# A nanobody against the bacillibactin transport regulator

The target is the bacillibactin transport regulator from Eubacteriales, possibly just one domain of it, and the binder is a 120-residue nanobody.

Target sequence: MQITPAYLSSLFKKCRDQNISNFITDVRIDAACQLLKNTALSLKIISTQVGYSNQYYFSACFKKKTGMTPSAYREQLS

Starting design: QVQLQESGGGLVQPGGSLRLSCAASGSIYSISRMGWYRQAPGKQREQVATILSGGSTLYADSVKGRFTISRDNAKNTVYLQMNSLKPEDTAVYYCNALSRSGYYDDEESWGQGTQVTVSS

The two are predicted to dock like this:
Amino acid sequence: MQITPAYLSSLFKKCRDQNISNFITDVRIDAACQLLKNTALSLKIISTQVGYSNQYYFSACFKKKTGMTPSAYREQLS
Amino acid sequence: QVQLQESGGGLVQPGGSLRLSCAASGSIYSISRMGWYRQAPGKQREQVATILSGGSTLYADSVKGRFTISRDNAKNTVYLQMNSLKPEDTAVYYCNALSRSGYYDDEESWGQGTQVTVSS
């Protein structure tokens, strides 16, 4: 699939509009932080394990909730 | 709505320490994260340290090992302990909170900023 700016905007809206409560999102992002800290799992695997069907949805939600990308978060831990 | 009140900035010599405080009031039970950003003259505002509702913390590489964020839930306050300060840490430091404003959306709140100056 070719990733375009319009497609990325629609994915971000879908993450916000999926009727996923902010509480559940906070729980998922906290779990993702623990996996990023304690494992070498890929972002694709982490996103699936914490309940996201799309890595780009996960990354957008992670950045909104934490202020940084999952990759940047992992890098600052090392 | 969350309101943020910062304190603790000031002038300090290199190698010194400061502790910033940010007290939150209002809809505090909905806060998903609190933290600190800073902006030096001519630079973009950057994330410094953040504490999530679940307790996970994150830091900018430039402050790792020197700064510690902590939270006192009884006072609804987050702290930034800044040790081994360097001239490069000179900036206006802003408290930031992300609160759950509705079922789907978050609201971002900012403090007024507190100046930290590290110079001999």
């Amino acid at each position: 699939m070719q990733i375009t700016p319009a497609y990325l905007s629609s994915l971000f809206k879908k993450c916000r509009d999926q009727n996923i409560s902010n509480f559940i999102t906070d729980v998922r992002i906290d779990a993702a932080c623990q996996l990023l800290k304690n494992t070498a799992l890929s972002l694709k695997i982490i996103s699936t394990q914490v309940g996201y069907s799309n890595q780009y949805y996960f990354s957008a939600c992670f950045k909104k909730k934490t202020g940084m990308t999952p990759s940047a978060y992992r890098e600052q831990l090392s | 709505q969350v309101q943020l009140q910062e304190s603790g900035g000031g002038l300090v010599q290199p190698g010194g320490s400061l502790r910033l405080s940010c007290a939150a009031s209002g809809s505090i039970y909905s806060i998903s994260r609190m933290g600190w950003y800073r902006q030096a003259p001519g630079k973009q505002r950057e994330q410094v340290a953040t504490i999530l509702s679940g307790g996970s913390t994150l830091y900018a590489d430039s402050v790792k090992g020197r700064f510690t964020i902590s939270r006192d839930n009884a006072k609804n306050t987050v702290y930034l302990q800044m040790n081994s300060l360097k001239p490069e840490d000179t900036a206006v430091y802003y408290c930031n909170a992300l609160s759950r404003s509705g079922y789907y959306d978050d609201e971002e709140s900012w403090g007024q900023g507190t100046q930290v100056t590290v110079s001999s």

Every structure and outcome here is computed, and no affinity has been measured. Positions count sequentially along each chain, without antibody numbering, and all mutations are in the binder.

The starting design sits on a mostly helical surface. In CDR2, L52 rests on target T66 and L58 on target T66, M68 and Y73, while G54, S56 and Y59 hydrogen-bond to target D30, Q34 and Q76, respectively. In CDR3, R100 forms a salt bridge with target D26, and D106 with target K65. R33 in CDR1 and the framework's Q47 and K64 hydrogen-bond to the target backbone.

## Contacts across the CDRs

With L to Y at position 98 and Y to G at position 103, the binder is predicted to bind less tightly than the starting design. L98 lies against target K65 and Y103 against target S21 beforehand. The variant cannot be placed reliably, so its contacts are unknown, and neither mutation can be singled out.

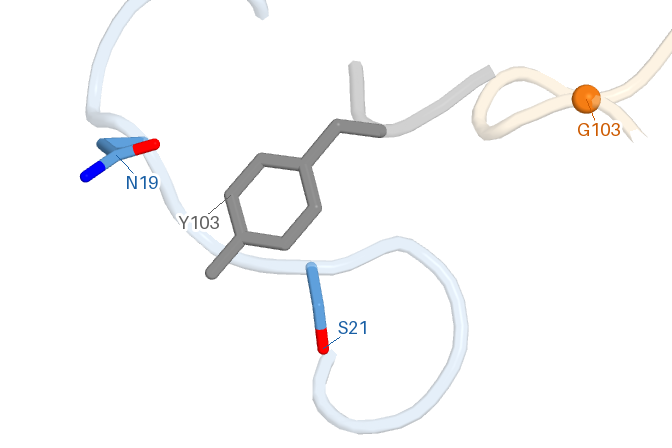
Y to G at position 103 near target N19 and S21, overlaid on the earlier pose, with the old side chain gray, the new orange and target residues blue. Throughout, dashed lines are the polar contacts of just the one model drawn; the text follows the consensus of the predictions, so the two can differ.

Bottom line on R to Y at position 33 with T to V at position 57: poorer predicted binding. R33 hydrogen-bonds to the backbone of target K64 and K65, whereas T57 only grazes the target. Losing arginine's reach may matter, but the mutations come together and the new pose is uncertain.

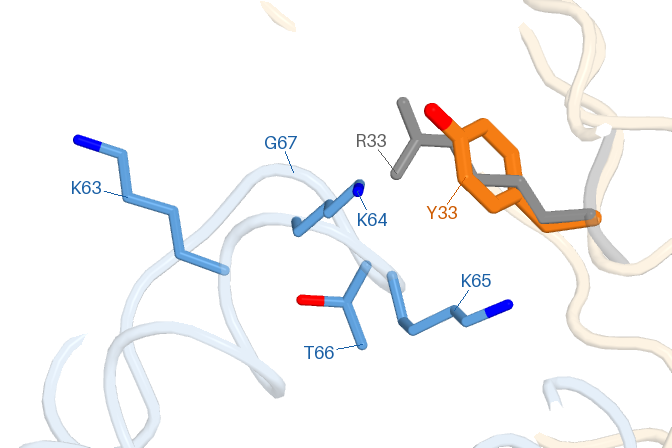
R to Y at position 33, overlaid on the earlier pose, beside target K64, K65 and T66.

The variant with Y to N at position 59 is predicted to engage the target about as strongly as the starting design, which stays the best so far. Both residues bond to target Q76 through their backbone, which probably explains why the ring is dispensable.

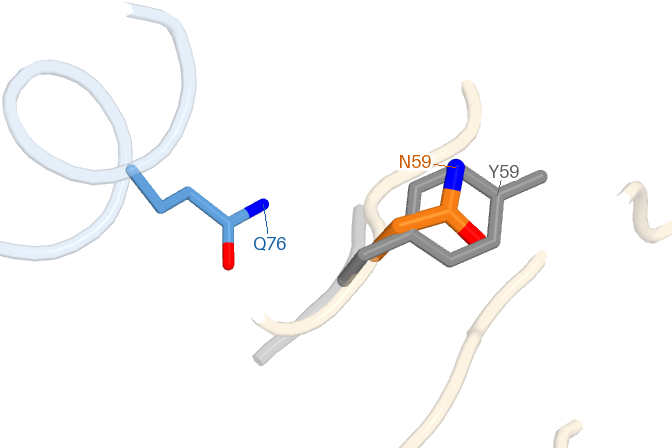
Y to N at position 59, with target Q76.

## CDR3 and target N22, D26 and K65

With R to S at position 100 and Y to Q at position 104, the binder is predicted to bind more tightly, and this becomes the best design so far. S100 gives up arginine's salt bridge with target D26 and hydrogen-bonds to target N22. Position 104 stays peripheral, brushing target Q18 instead of N22. In CDR1, Y29 now rests on target N19, and S32 hydrogen-bonds to target D26 and K65. A shorter residue at 100 may let CDR1 approach, though neither mutation is tested alone.

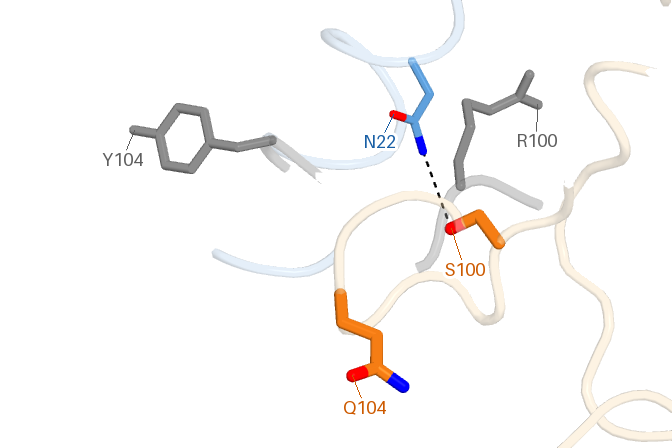
R to S at position 100 and Y to Q at position 104 near target N22, with the old binder overlaid on the new pose.

Bottom line on D to W at position 106: weaker predicted binding. D106 forms a salt bridge with target K65, which a neutral indole cannot do. That is a plausible cause, although the variant's pose is too uncertain to interpret.

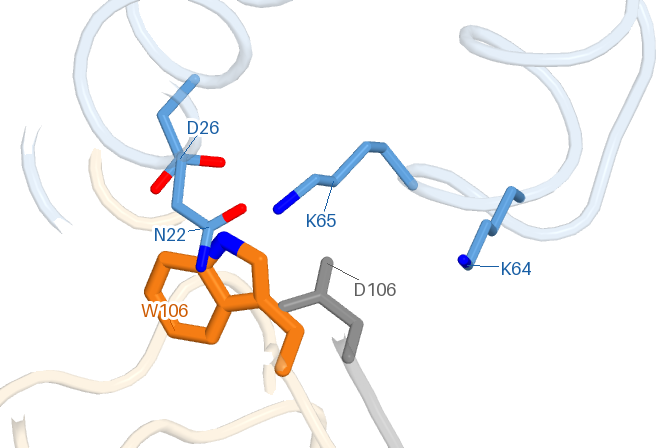
D to W at position 106, with target N22, D26, K64 and K65.

The variant with S to V at position 32 and D to Y at position 106 is expected to engage the target far less strongly than the best design so far. Valine lacks the hydroxyl that bonds to target D26 and K65, and tyrosine lacks the charge that pairs with K65. No dependable pose emerges, and either loss could contribute.

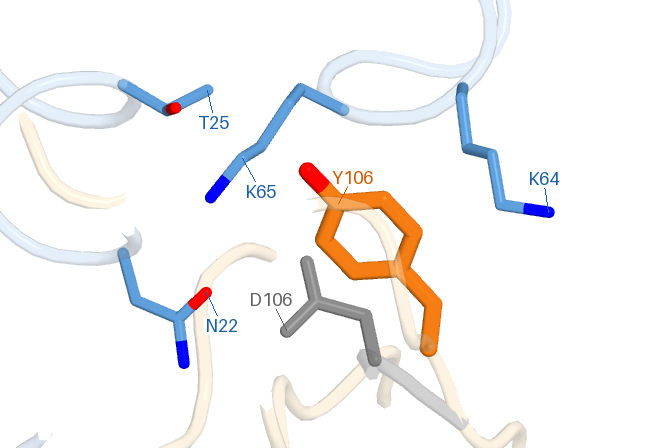
D to Y at position 106, with target N22, T25, K64 and K65.

With D to E at position 106, the modelled binder holds the target more tightly, and the mutation is carried forward. Glutamate keeps the salt bridge with target K65 and also lies against target N22. Its extra methylene seems to give useful reach, despite bringing the charge close to the similarly negative target D26.

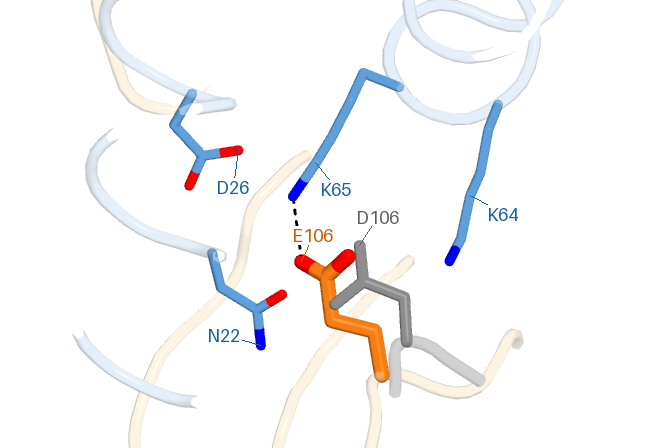
D to E at position 106, with target N22, D26, K64 and K65.

Bottom line on Y to K at position 103: poorer predicted binding. Tyrosine only skims target C15, and lysine only skims target N19 and N22. The binder's Q104 even gains a backbone hydrogen bond to N22, so the contacts do not explain the decline.

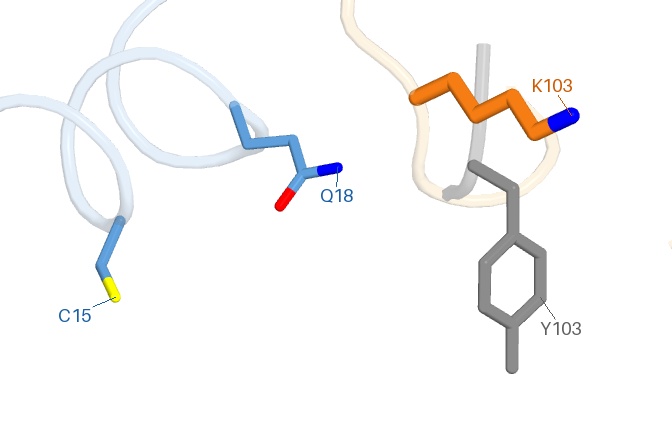
Y to K at position 103, with target C15 and Q18.

The variant with E to F at position 106 is predicted to engage the target far less strongly than the best design so far. The ring fits against target N22, D26 and K65, but the salt bridge is gone, as is G102's backbone bond to target N19. A new salt bridge from D105 to target K64 does not appear to compensate. As with tryptophan and tyrosine, aromatic bulk seems a poor replacement for negative charge here.

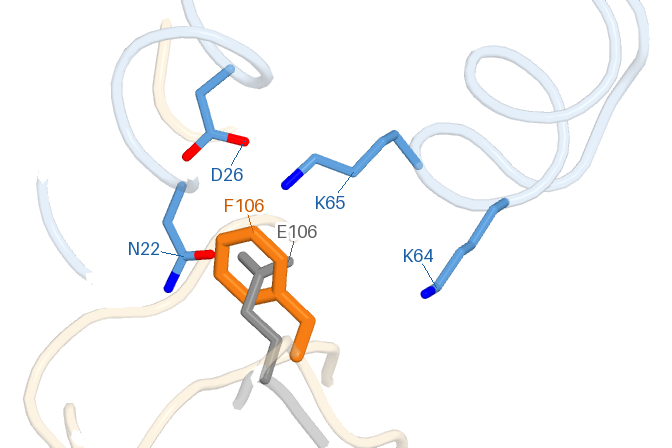
E to F at position 106, with target N22, D26, K64 and K65.

## CDR2 and CDR1 side chains

With L to F at position 58, the binder is expected to bind less tightly. Phenylalanine keeps leucine's contacts with target T66, M68 and Y73 and adds C33, but S32 loses its hydrogen bonds to target D26 and K65. The larger ring may shift the binder at CDR1's expense.

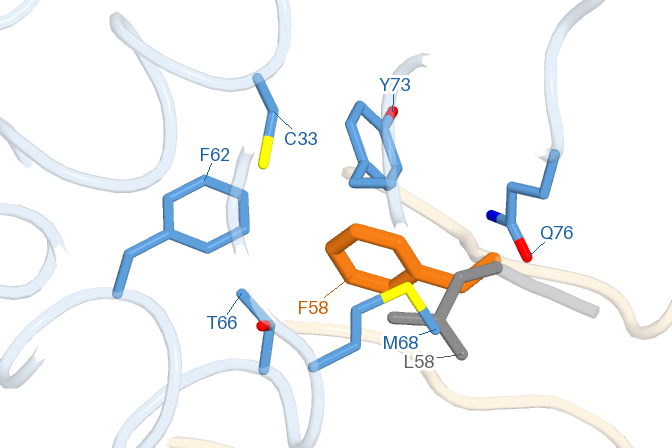
L to F at position 58, with target C33, T66, M68 and Y73.

Bottom line on L to H at position 52: much poorer predicted binding. Leucine rests on target T66, whereas histidine lies against target D26, I29 and K65. The framework's Q47 also loses its hold on target T66 and G67. A compact aliphatic side chain appears to suit this spot better than a polar ring.

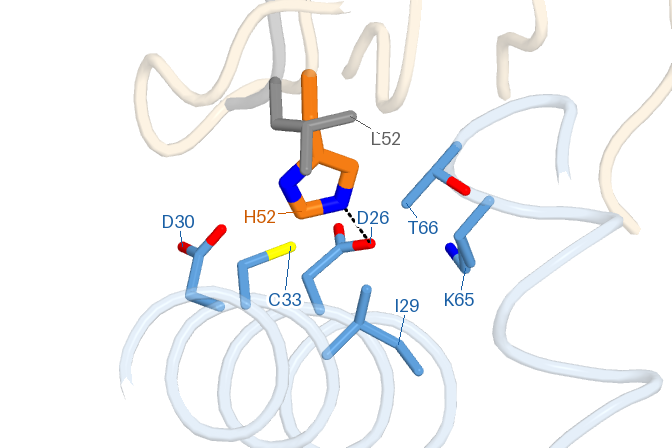
L to H at position 52, with target D26, I29, K65 and T66.

The variant with Y to K at position 29 and G to S at position 55 is predicted to engage the target less strongly than the best design so far. Y29 leans on target N19, while K29 finds no lasting partner. Position 55 brushes target D30 either way. The lost ring contact is the visible difference, but serine could also contribute.

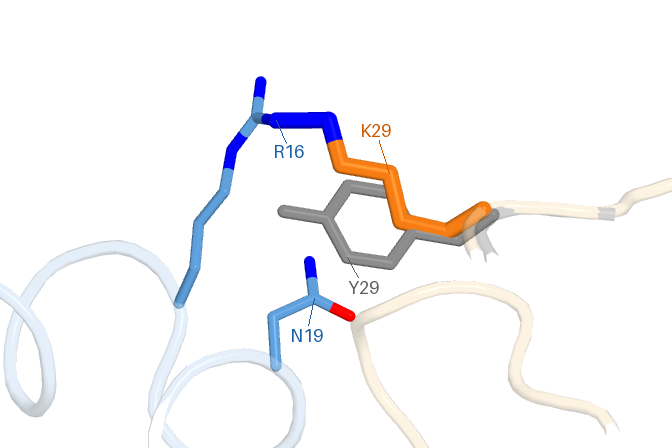
Y to K at position 29, with target R16 and N19.

With Y to D at position 29, the binder is predicted to bind less tightly. Aspartate hardly reaches target N19, and G102 loses its backbone bond to that residue. Neither charge reproduces tyrosine's contact, suggesting that the ring's broad surface is what helps.

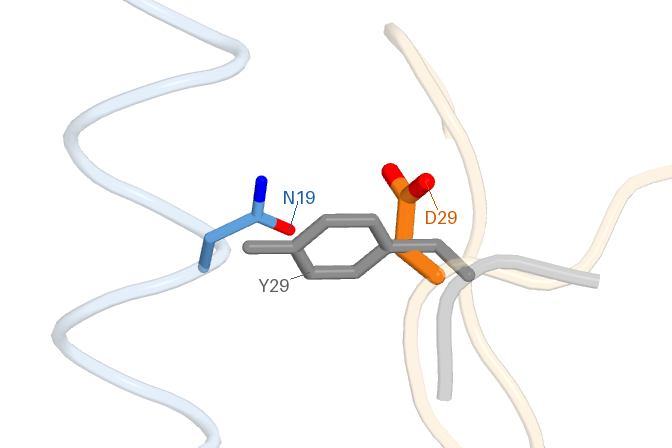
Y to D at position 29, with target N19.

Bottom line on L to Y at both positions 52 and 58: far weaker predicted binding. The leucines cover target T66, M68 and Y73, and the variant has no trustworthy pose. Crowding is plausible, since a ring at either position alone also fares worse.

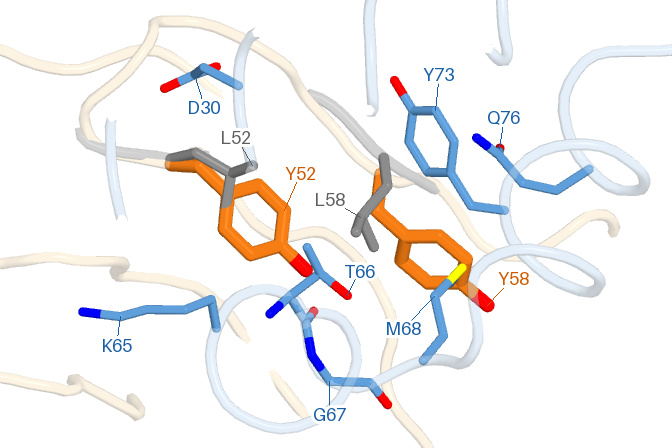
L to Y at positions 52 and 58, overlaid on the earlier pose, with target D30, T66, M68 and Y73.

## Around target D30, T66 and Y73

The variant with T to F at position 50 is predicted to engage the target far more strongly, and it becomes the best design so far. Threonine only grazes target T66, while phenylalanine sits against both T66 and Y73. New backbone hydrogen bonds link G55 and S56 to target D30, and T57 to target Y73. The ring seems to fill unused space and seat CDR2 more closely, outweighing the loss of Q47's contacts and R33's bond to the backbone of target K64.

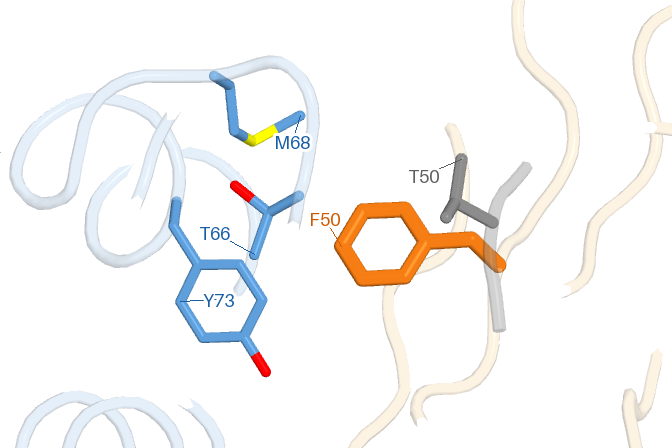
T to F at position 50, with target T66, M68 and Y73.

With T to I at position 57, the modelled binder holds less tightly. The backbone bond to target Y73 survives, and R33 and Q47 regain bonds to the target backbone, but Y59 loses its bond to target Q76. Any effect is probably indirect, and the contacts give no clear cause.

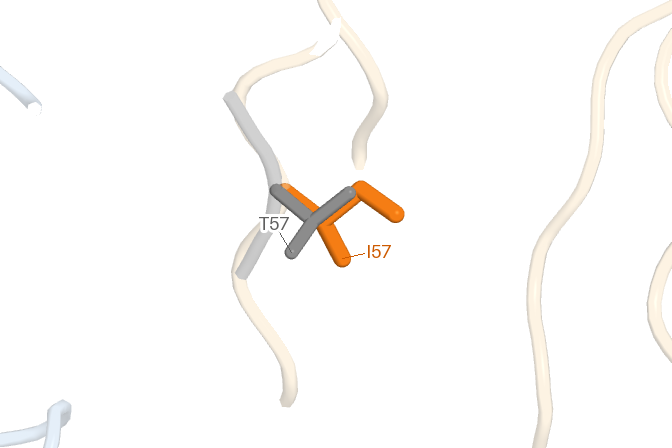
T to I at position 57, with no target residue close enough to be drawn.

Bottom line on L to S at position 58: poorer predicted binding. Leucine now spans target M68, Y73, Q76 and L77. Serine keeps Y73 and hydrogen-bonds to Q76 but gives up M68 and L77, although F50 picks up M68. With both smaller and larger replacements faring worse, leucine seems well sized for this largely hydrophobic patch.

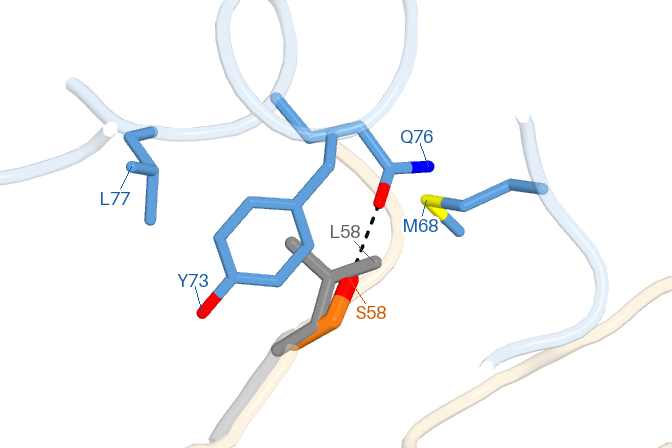
L to S at position 58, with target M68, Y73, Q76 and L77.

The variant with G to N at position 55 and L to I at position 98 is expected to engage the target far less strongly than the best design so far. Positions 55 and 56 lose their backbone bonds to target D30. I98 only brushes target K64 and K65, where leucine rests on K65, and S32 loses its hydrogen bonds too. Glycine's flexibility or leucine's shape could be responsible, and this variant cannot separate them.

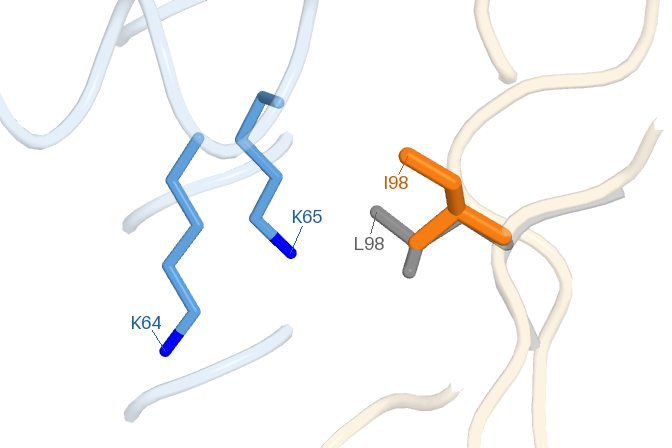
L to I at position 98, with target K64 and K65.

## The assembled interface

The best design overall carries T to F at position 50, R to S at 100, Y to Q at 104 and D to E at 106. Its modelled interface is confident, and its predicted binding is far better than the starting design's.

Final design: QVQLQESGGGLVQPGGSLRLSCAASGSIYSISRMGWYRQAPGKQREQVAFILSGGSTLYADSVKGRFTISRDNAKNTVYLQMNSLKPEDTAVYYCNALSSSGYQDEEESWGQGTQVTVSS

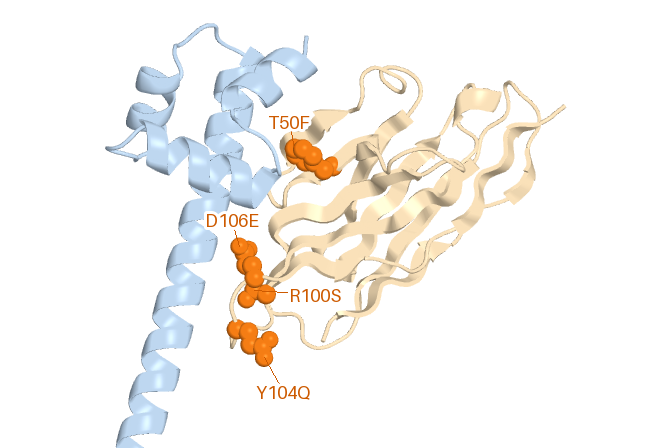
The whole final complex, with the target pale blue, the binder pale orange and side chains that differ from the start as orange spheres.

## What this target wants from a binder

The predictions favor hydrophobic cover over target T66, M68, Y73 and L77, supplied by phenylalanine at binder position 50 and leucines at 52 and 58. Alongside it, the backbone of binder positions 54 to 56 bonds to target D30, and that of 57 and 59 to target Y73 and Q76.

Around target K65, they favor an acid at position 106, glutamate over aspartate. Tyrosine at 29 is preferred against target N19, and S100 and Q104 are favored as a pair. S32, R33, G55 and L98 all make contacts worth keeping, though each is only mutated alongside another position.

The predictions argue against aromatics at 106, rings at 52 or 58, serine at 58, charges at 29, lysine at 103 and isoleucine at 57. Added bulk pays off at position 50, where a small residue appears to leave target surface uncovered, but not where the fit is already close.